# Refining a nanobody against a Kouleothrix histidine phosphatase family protein

The starting design is a 124-residue nanobody, modelled against a strand and the neighbouring helices and loops of its target, a histidine phosphatase family protein from Kouleothrix sp. All structures and effects on binding here are computed estimates, presumably reasonable but never measured.

Target sequence: MTDRLILIRHSQSRPAPGLAPSHYPLTELGRRRCRALAARLAAYAPDLIVASDERKTRETAALTAAHMGLPHVVAPDLHEHRREQVGWLAQEQFDASVQAGFAQPDARVFGEETFNQARDRFAGGVRAALAQHAGHRIAIVTHGTVLALFIAQHAGVAAMPFWHSLGMPAIVVVALPGYRLLEVVEQVRE

Starting design: QVQLQESGGGLVQTGGSLRLSCKASGRTATVLTMAWSRQAPGKQREFVASILIYTGNTYYSGSVKGRFTVSRDNAKETVYLQMNDLKPEDSAVYYCAAAKKVDESGDLSLYKYWGRGTQVTVSS

Predicted structure:
Amino acid sequence: MTDRLILIRHSQSRPAPGLAPSHYPLTELGRRRCRALAARLAAYAPDLIVASDERKTRETAALTAAHMGLPHVVAPDLHEHRREQVGWLAQEQFDASVQAGFAQPDARVFGEETFNQARDRFAGGVRAALAQHAGHRIAIVTHGTVLALFIAQHAGVAAMPFWHSLGMPAIVVVALPGYRLLEVVEQVRE
Amino acid sequence: QVQLQESGGGLVQTGGSLRLSCKASGRTATVLTMAWSRQAPGKQREFVASILIYTGNTYYSGSVKGRFTVSRDNAKETVYLQMNDLKPEDSAVYYCAAAKKVDESGDLSLYKYWGRGTQVTVSS
Repeated sequence: MTDRLILIRHSQSRPAPGLAPSHYPLTELGRRRCRALAARLAAYAPDLIVASDERKTRETAALTAAHMGLPHVVAPDLHEHRREQVGWLAQEQFDASVQAGFAQPDARVFGEETFNQARDRFAGGVRAALAQHAGHRIAIVTHGTVLALFIAQHAGVAAMPFWHSLGMPAIVVVALPGYRLLEVVEQVRE
Repeated sequence: QVQLQESGGGLVQTGGSLRLSCKASGRTATVLTMAWSRQAPGKQREFVASILIYTGNTYYSGSVKGRFTVSRDNAKETVYLQMNDLKPEDSAVYYCAAAKKVDESGDLSLYKYWGRGTQVTVSS
């Protein structure tokens, strides 16, 4: 029934040393960008917003859905590469860890799963969300790493450069079936 | 964010051939379509050909179909336009363009990134 899927990287979040990444809130700028995100999404006419179960994605989905007058729900398995128990890394260490993960996607370089495990889990979550909401045009609010891994698998982009190109928020539109890449909005700005 | 540099233009006789190149640099991972357009003196810019970066599908204007071929070398991030059986009416400045959206119809409004152009002159 629907010919496309909209995928969204959450809006700007505020990392904090005392929180696991899944608990990071949006910044004030990130909240304001949700109005612009809603305006941009109108062109794709989604009728339901589906968020991963993390604070920043739930906040992005709730604010964006409110601006659009749409329902929103949370769905499992759409969360970021699990790095919940890693603790605070200096920026240089974090960047190196992410780069190593893309270079060795079958190795547990850091965090609680490999990049390939995160990719496969996310792909399963996408399939489940599409099945659960058959007949709806859904927009999924998710995260940079799993999104880049998913698109690289289905569209042949180089995952690391694609990941680097995504701002907060970003929009990636794919065709159904088969997830052929149709459009990338790297950064939605006010 | 995306910089495009054309090369390969020049003077050629009717019936001749040229190959244009366009090298892309910067944030190219999200470029989905690259295209060639051209503009002759006193005319509006017109679509010539496009290629979808990740599928390889190509599209051509009617005026060049069968004579021109667009192709891409992914390793070099370079798109080519092979122009055969050139005619005086092909004389123009040729521009490379890039879009972060799929273009299957030759809609130049989709292209946010443009090169400076390279001159092709076809003599009688």

Residues are numbered sequentially along each chain, not by an antibody convention. The binder's CDR3 loop lies along the target strand from R180 to V184, with backbone hydrogen bonds from binder K100 to target V184 and from binder V102 to target L182. Binder K100, K101 and E104 form salt bridges with target E186, E183 and R180, respectively.

In CDR1, R27 hydrogen-bonds to the backbone of target S165, A29 rests on target P161, T30 sits among target F162, V184 and E186, and L32 lies against the strand. In CDR2, Y54 covers target G156 and V157.

## Trial 1: A99V

A99V is predicted to leave the interaction with the target essentially alone. Neither alanine nor valine makes a steady target contact at this CDR3 position, so the added bulk apparently has little to act on. The starting design stays.

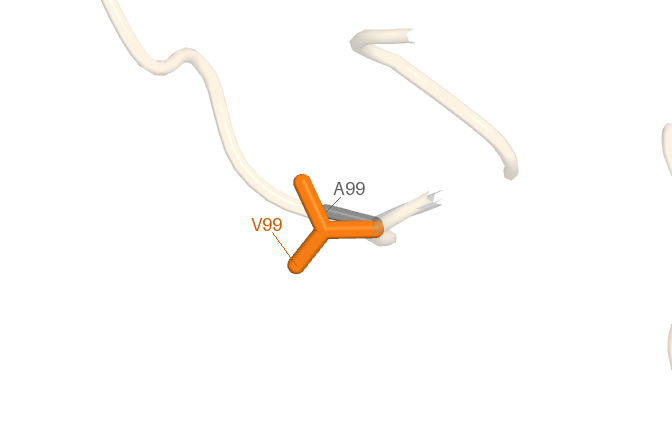
Binder mutation A99V, old side chain gray and new orange, with no target residue (blue in close-ups) near enough to draw. Here and below, any dashes link polar atoms that lie close in one sampled model; some don't hold up in repeat predictions, and the text doesn't count them.

## Trial 2: L32I

The binder bearing L32I is predicted to stick to the target better than the starting design. Both side chains lie against target L181, L182 and E183, while binder R27 loses its hydrogen bond to target S165. The contacts do not explain the gain, though isoleucine, which branches nearer the backbone, may fit the strand better. L32I is carried forward.

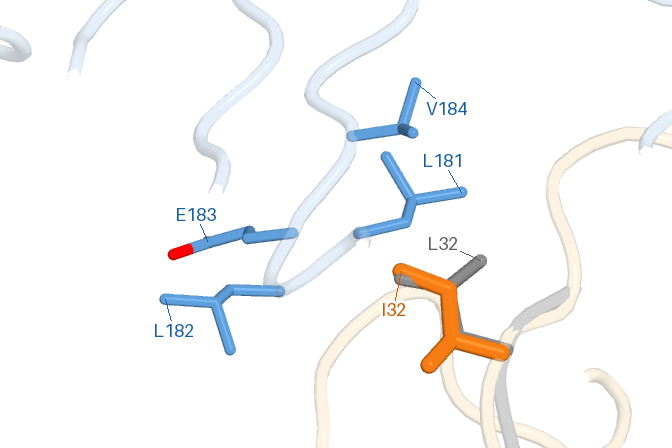
L32I beside target L181, L182, E183 and V184.

## Trial 3: I32N

With I32N, the binder is expected to engage the target far less tightly than the best design so far. No reliable binding arrangement emerges. Asparagine puts a polar amide where isoleucine met target L181 and L182, plausibly sacrificing hydrophobic contact. I32 stays.

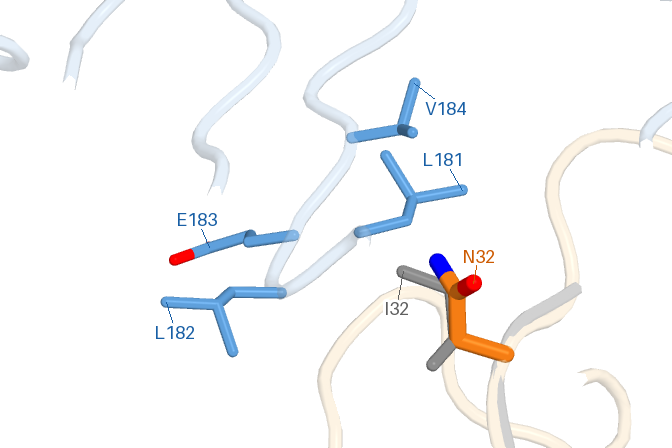
I32N laid onto the earlier pose, beside target L181 to V184.

## Trial 4: R27K, I32W, Y54F and V102H

Together, R27K, I32W, Y54F and V102H greatly weaken the predicted interaction. The binder's placement becomes uncertain, so its new contacts are unknown. Tryptophan may crowd the strand where I32 fitted, and histidine may suit target L182 less well than valine, but no single mutation can be blamed. All are dropped.

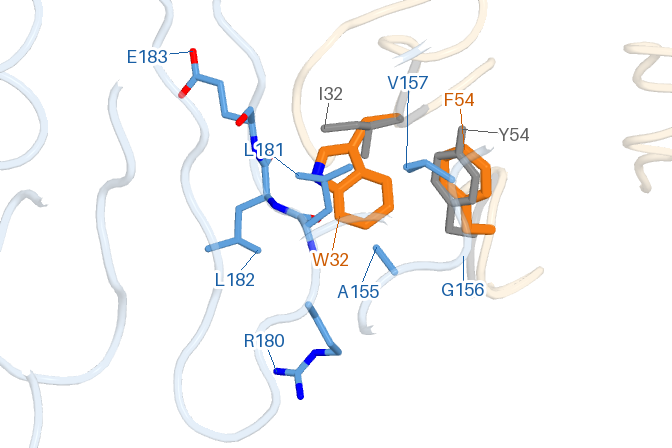
Y54F and I32W laid onto the earlier pose, near target G156, V157 and L181 to E183.

## Trial 5: I32R

The binder bearing I32R is predicted to stick far worse than the best design so far. It cannot be placed with confidence. Although target E183 offers an opposite charge, a long, charged arginine seems a poor substitute for compact hydrocarbon beside target L181 and L182. I32 is kept.

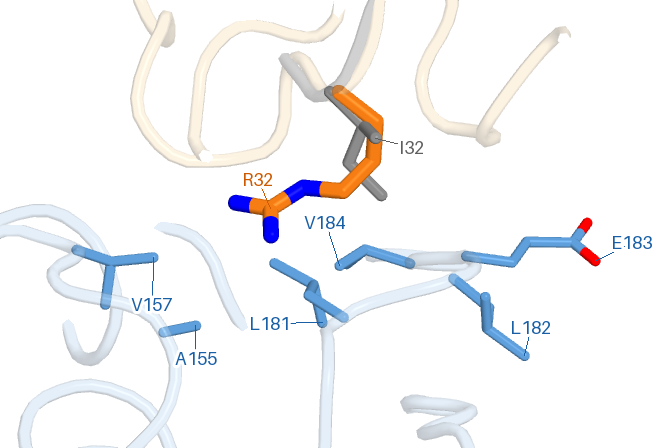
I32R laid onto the earlier pose, near target V157 and L181 to V184.

## Trial 6: R27Q, I32L, Y54H and K101I

The binder bearing R27Q, I32L, Y54H and K101I is expected to engage the target less tightly than the best design so far. Q27 lacks arginine's hydrogen bond, by now made to the backbone of target H164, and only grazes target E186. H54 keeps target V157 but loses G156 and L181. I101 still touches target E183 but cannot form a salt bridge. L32 keeps the same neighbours while undoing an earlier gain. Any of these could contribute, and none is retained.

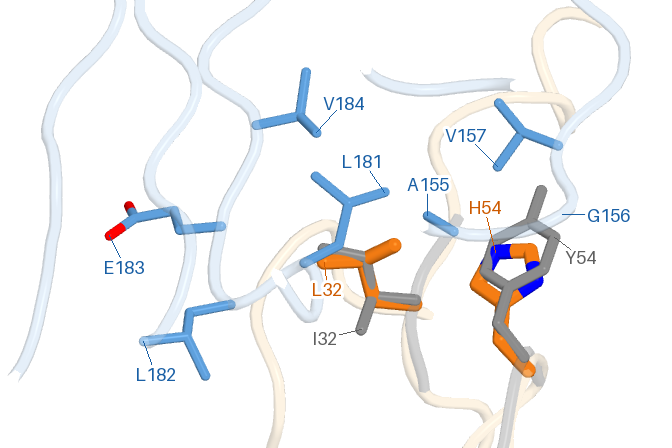
I32L and Y54H near target G156, V157 and L181 to V184.

## Trial 7: T30H

The thing to know about T30H is that it greatly weakens the predicted interaction. Threonine nestles against target F162 and V184 while hydrogen-bonding to target E186, a pairing suited to its methyl and hydroxyl groups. Histidine yields no dependable pose, perhaps because its ring is too large. T30 stays.

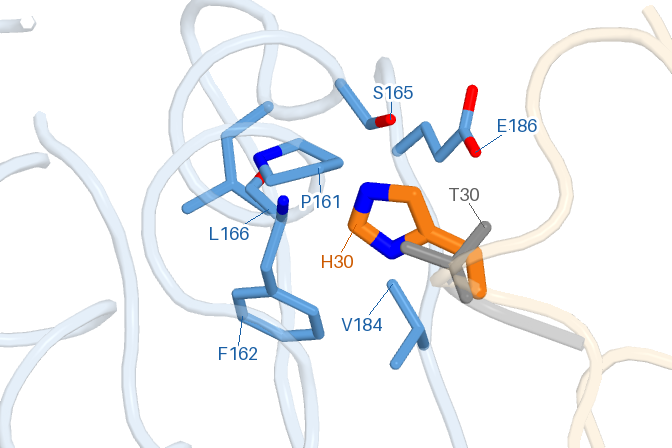
T30H laid onto the earlier pose, among target F162, S165, V184 and E186.

## Trial 8: Y54F

The binder bearing Y54F is predicted to stick about as well as the best design so far. Both rings touch target G156, V157 and L181, suggesting that the hydroxyl matters little. Binder R27 gains a salt bridge to target E186 without an overall benefit. Y54 stays.

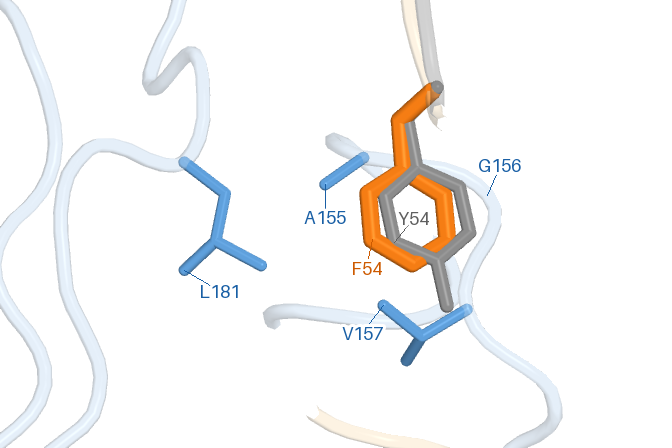
Y54F beside target A155, G156, V157 and L181.

## Trial 9: V102I

With V102I, the binder is expected to engage the target about as tightly as the best design so far. Isoleucine preserves both the backbone hydrogen bond and the packing against target L182, and its extra carbon seems to add little. V102 is kept.

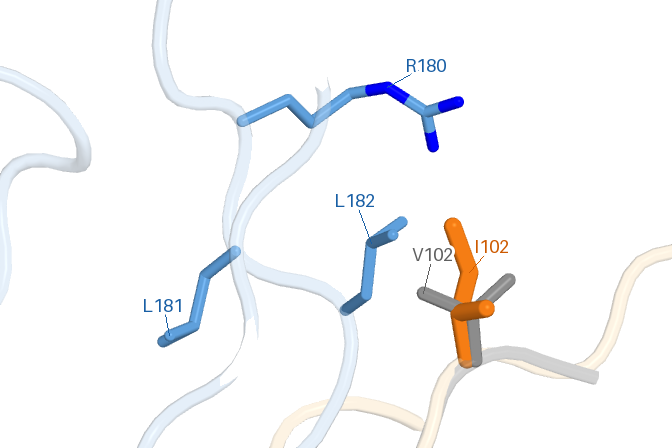
V102I beside target R180, L181 and L182.

## Trial 10: T30F

T30F sharply weakens the modelled interaction. No trustworthy placement is found. Phenylalanine cannot replace threonine's side-chain hydrogen bond to target E186, and it may crowd target F162 and V184. The mutation is dropped.

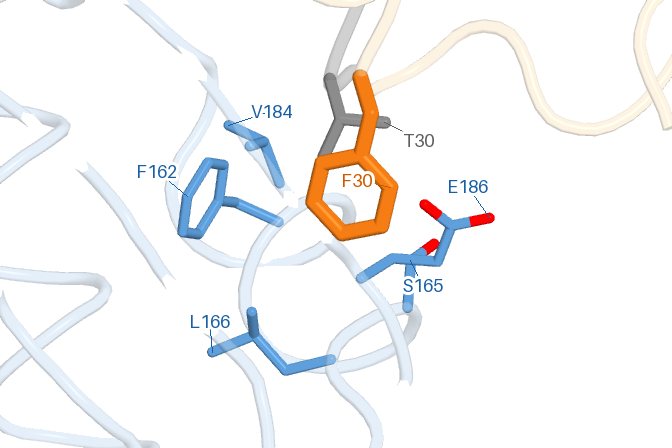
T30F among target F162, S165, L166, V184 and E186.

## Trial 11: K101W

The binder bearing K101W is predicted to stick far worse than the best design so far. Lysine forms a salt bridge with target E183, whereas tryptophan leaves the binder's position unresolved. Lost charge, added bulk or both may be responsible. K101 stays.

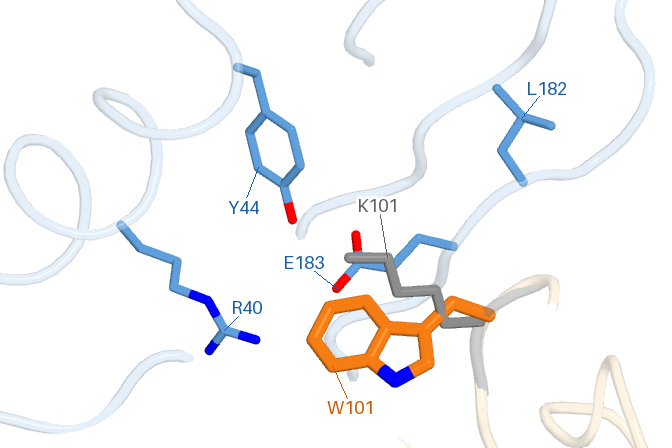
K101W laid onto the earlier pose, near target R40, Y44, L182 and E183.

## Trial 12: R27Y

The binder bearing R27Y is expected to engage the target more tightly than the best design so far. Arginine's hydrogen bond to the backbone of target H164 gives way to a glancing touch on that residue, so the contacts do not account for the improvement. R27Y is carried forward alongside L32I.

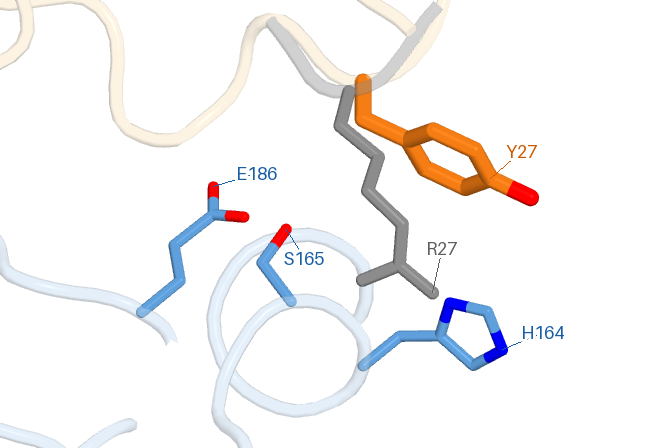
R27Y near target H164, S165 and E186.

## Trial 13: T30F

Made on the Y27 design, T30F again greatly weakens the predicted interaction. Threonine's fit against target F162, V184 and E186 gives way to an uncertain pose, suggesting that changing binder position 27 does nothing to accommodate the ring. T30 stays.

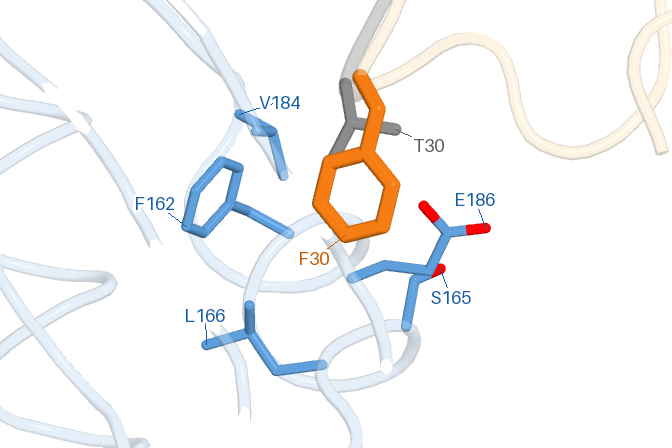
T30F beside target F162, V184 and E186.

## Trial 14: Y27R, T55E, A99V and K112E

The binder bearing Y27R, T55E, A99V and K112E is predicted to stick better than the best design so far. Where T55 only brushed target R180, E55 lies against it and forms a salt bridge, and binder E104 regains its own bridge to that arginine. The restored R27 hydrogen-bonds to the backbone of target S165 and pairs with target E186. Binder positions 99 and 112 make no steady target contact before or after.

Better charge pairing is a plausible explanation, but the trial cannot apportion credit. All four mutations are carried forward.

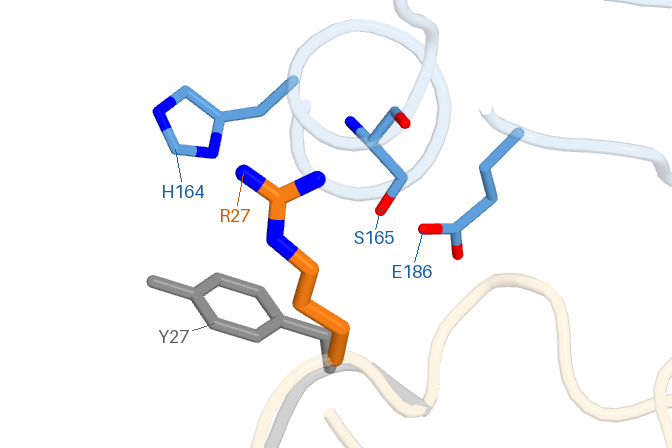
Y27R near target H164, S165 and E186.

## Trial 15: I32P

With I32P, the binder is expected to engage the target far less tightly than the best design so far. Isoleucine now rests on target L181 and E183, while proline gives no convincing pose. Its ring reaches less far and constrains the backbone, which may distort CDR1. I32 stays.

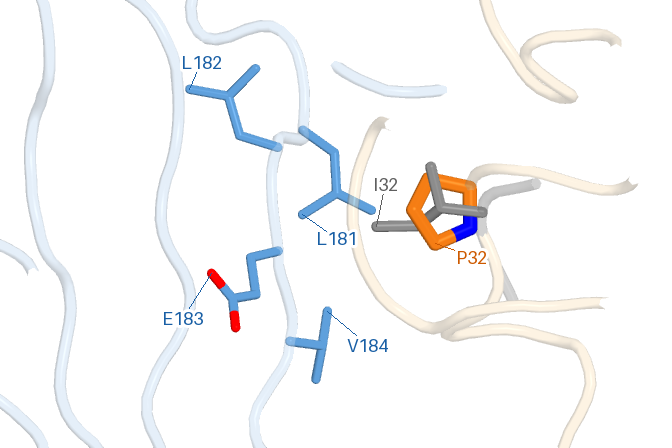
I32P beside target L181 to V184.

## Trial 16: I32V, L52M, K100R and V102L

The combination of I32V, L52M, K100R and V102L greatly weakens the computed interaction. The shorter V32 keeps target L181 but loses E183. R100 retains the backbone hydrogen bond to target V184 and touches both V184 and E186, but loses the salt bridge. L102 keeps valine's contacts, M52 skims target R180 as leucine did, and binder R27 gains packing against target S165.

The losses at binder positions 32 and 100 are plausible causes, though neither is isolated. The set is discarded.

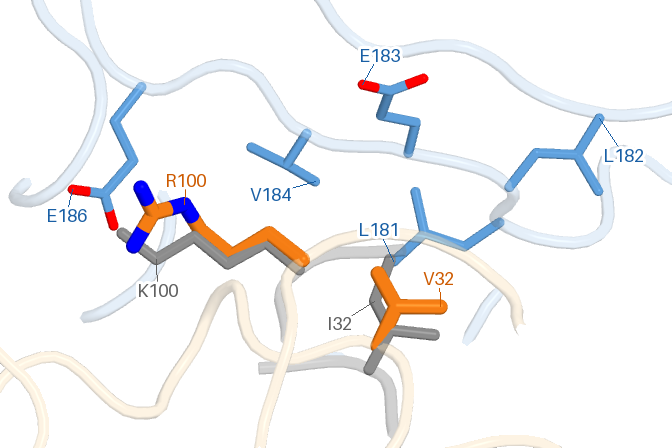
K100R and I32V beside target L181 to V184 and E186.

## Trial 17: T30F, I32L, E55Q and G106S

The binder bearing T30F, I32L, E55Q and G106S is predicted to stick far worse than the best design so far. F30 additionally reaches target S165 and L166 but loses the hydrogen bond to target E186, against which binder K100 also stops packing. Neutral Q55 touches target R180 without a salt bridge, and binder E104 loses its bridge too. L32 adds contact with target L182, while S106 makes no steady contact.

T30F and leucine at position 32 were each unfavorable earlier, but their shares here are unknown. None of the mutations is kept.

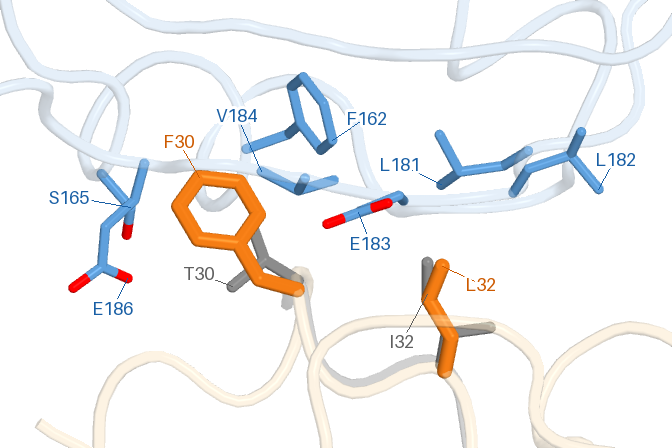
T30F and I32L near target F162, S165, L181 to V184 and E186.

## Trial 18: A29M

The binder bearing A29M is expected to engage the target less tightly than the best design so far. Alanine touches only target P161, while methionine also reaches target V157, A158 and F162. Wider contact does not explain the loss, though fitting a long, flexible side chain may disturb the loop. A29 stays.

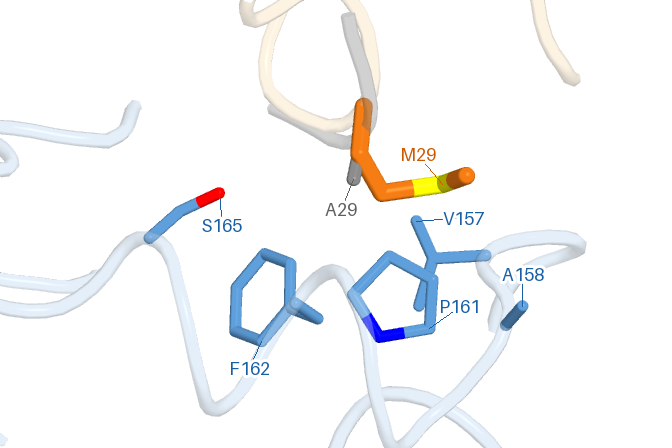
A29M near target V157, A158, P161 and F162.

## The final design

The best design overall comes from trial 14. It differs from the start by L32I, T55E, A99V and K112E, has a confidently modelled interface, and is predicted to bind far better.

Final design: QVQLQESGGGLVQTGGSLRLSCKASGRTATVITMAWSRQAPGKQREFVASILIYEGNTYYSGSVKGRFTVSRDNAKETVYLQMNDLKPEDSAVYYCAAVKKVDESGDLSLYEYWGRGTQVTVSS

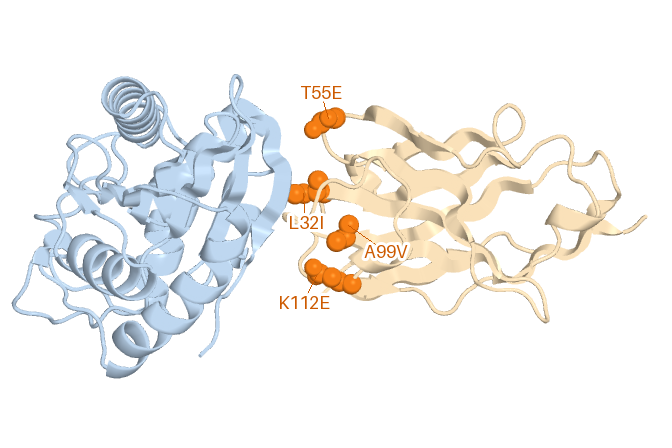
The final complex, target pale blue and binder pale orange, with side chains that differ from the start as orange spheres.

## What this target wants from a binder

The predictions favor a CDR3 that pairs backbone to backbone with target V184 and L182 through binder positions 100 and 102, with valine or isoleucine at 102. Complementary charges surround this pairing in the best design: binder R27 and K100 face target E186, K101 lies against target E183, and E55 and E104 meet target R180. Their individual worth is less certain, since K101 has no salt bridge in the final model and tyrosine outperformed arginine at 27 in an earlier design.

In CDR1, the predictions favor compact side chains: alanine at 29, threonine at 30 for packing and hydrogen bonding, and hydrophobic isoleucine at 32. At binder position 54, either tyrosine or phenylalanine suits the target's G156 and V157 loop.

They disfavor methionine at 29, aromatic rings at 30, asparagine, arginine or proline at 32, and tryptophan at 101. On this surface, a close fit appears to count for more than touching additional residues.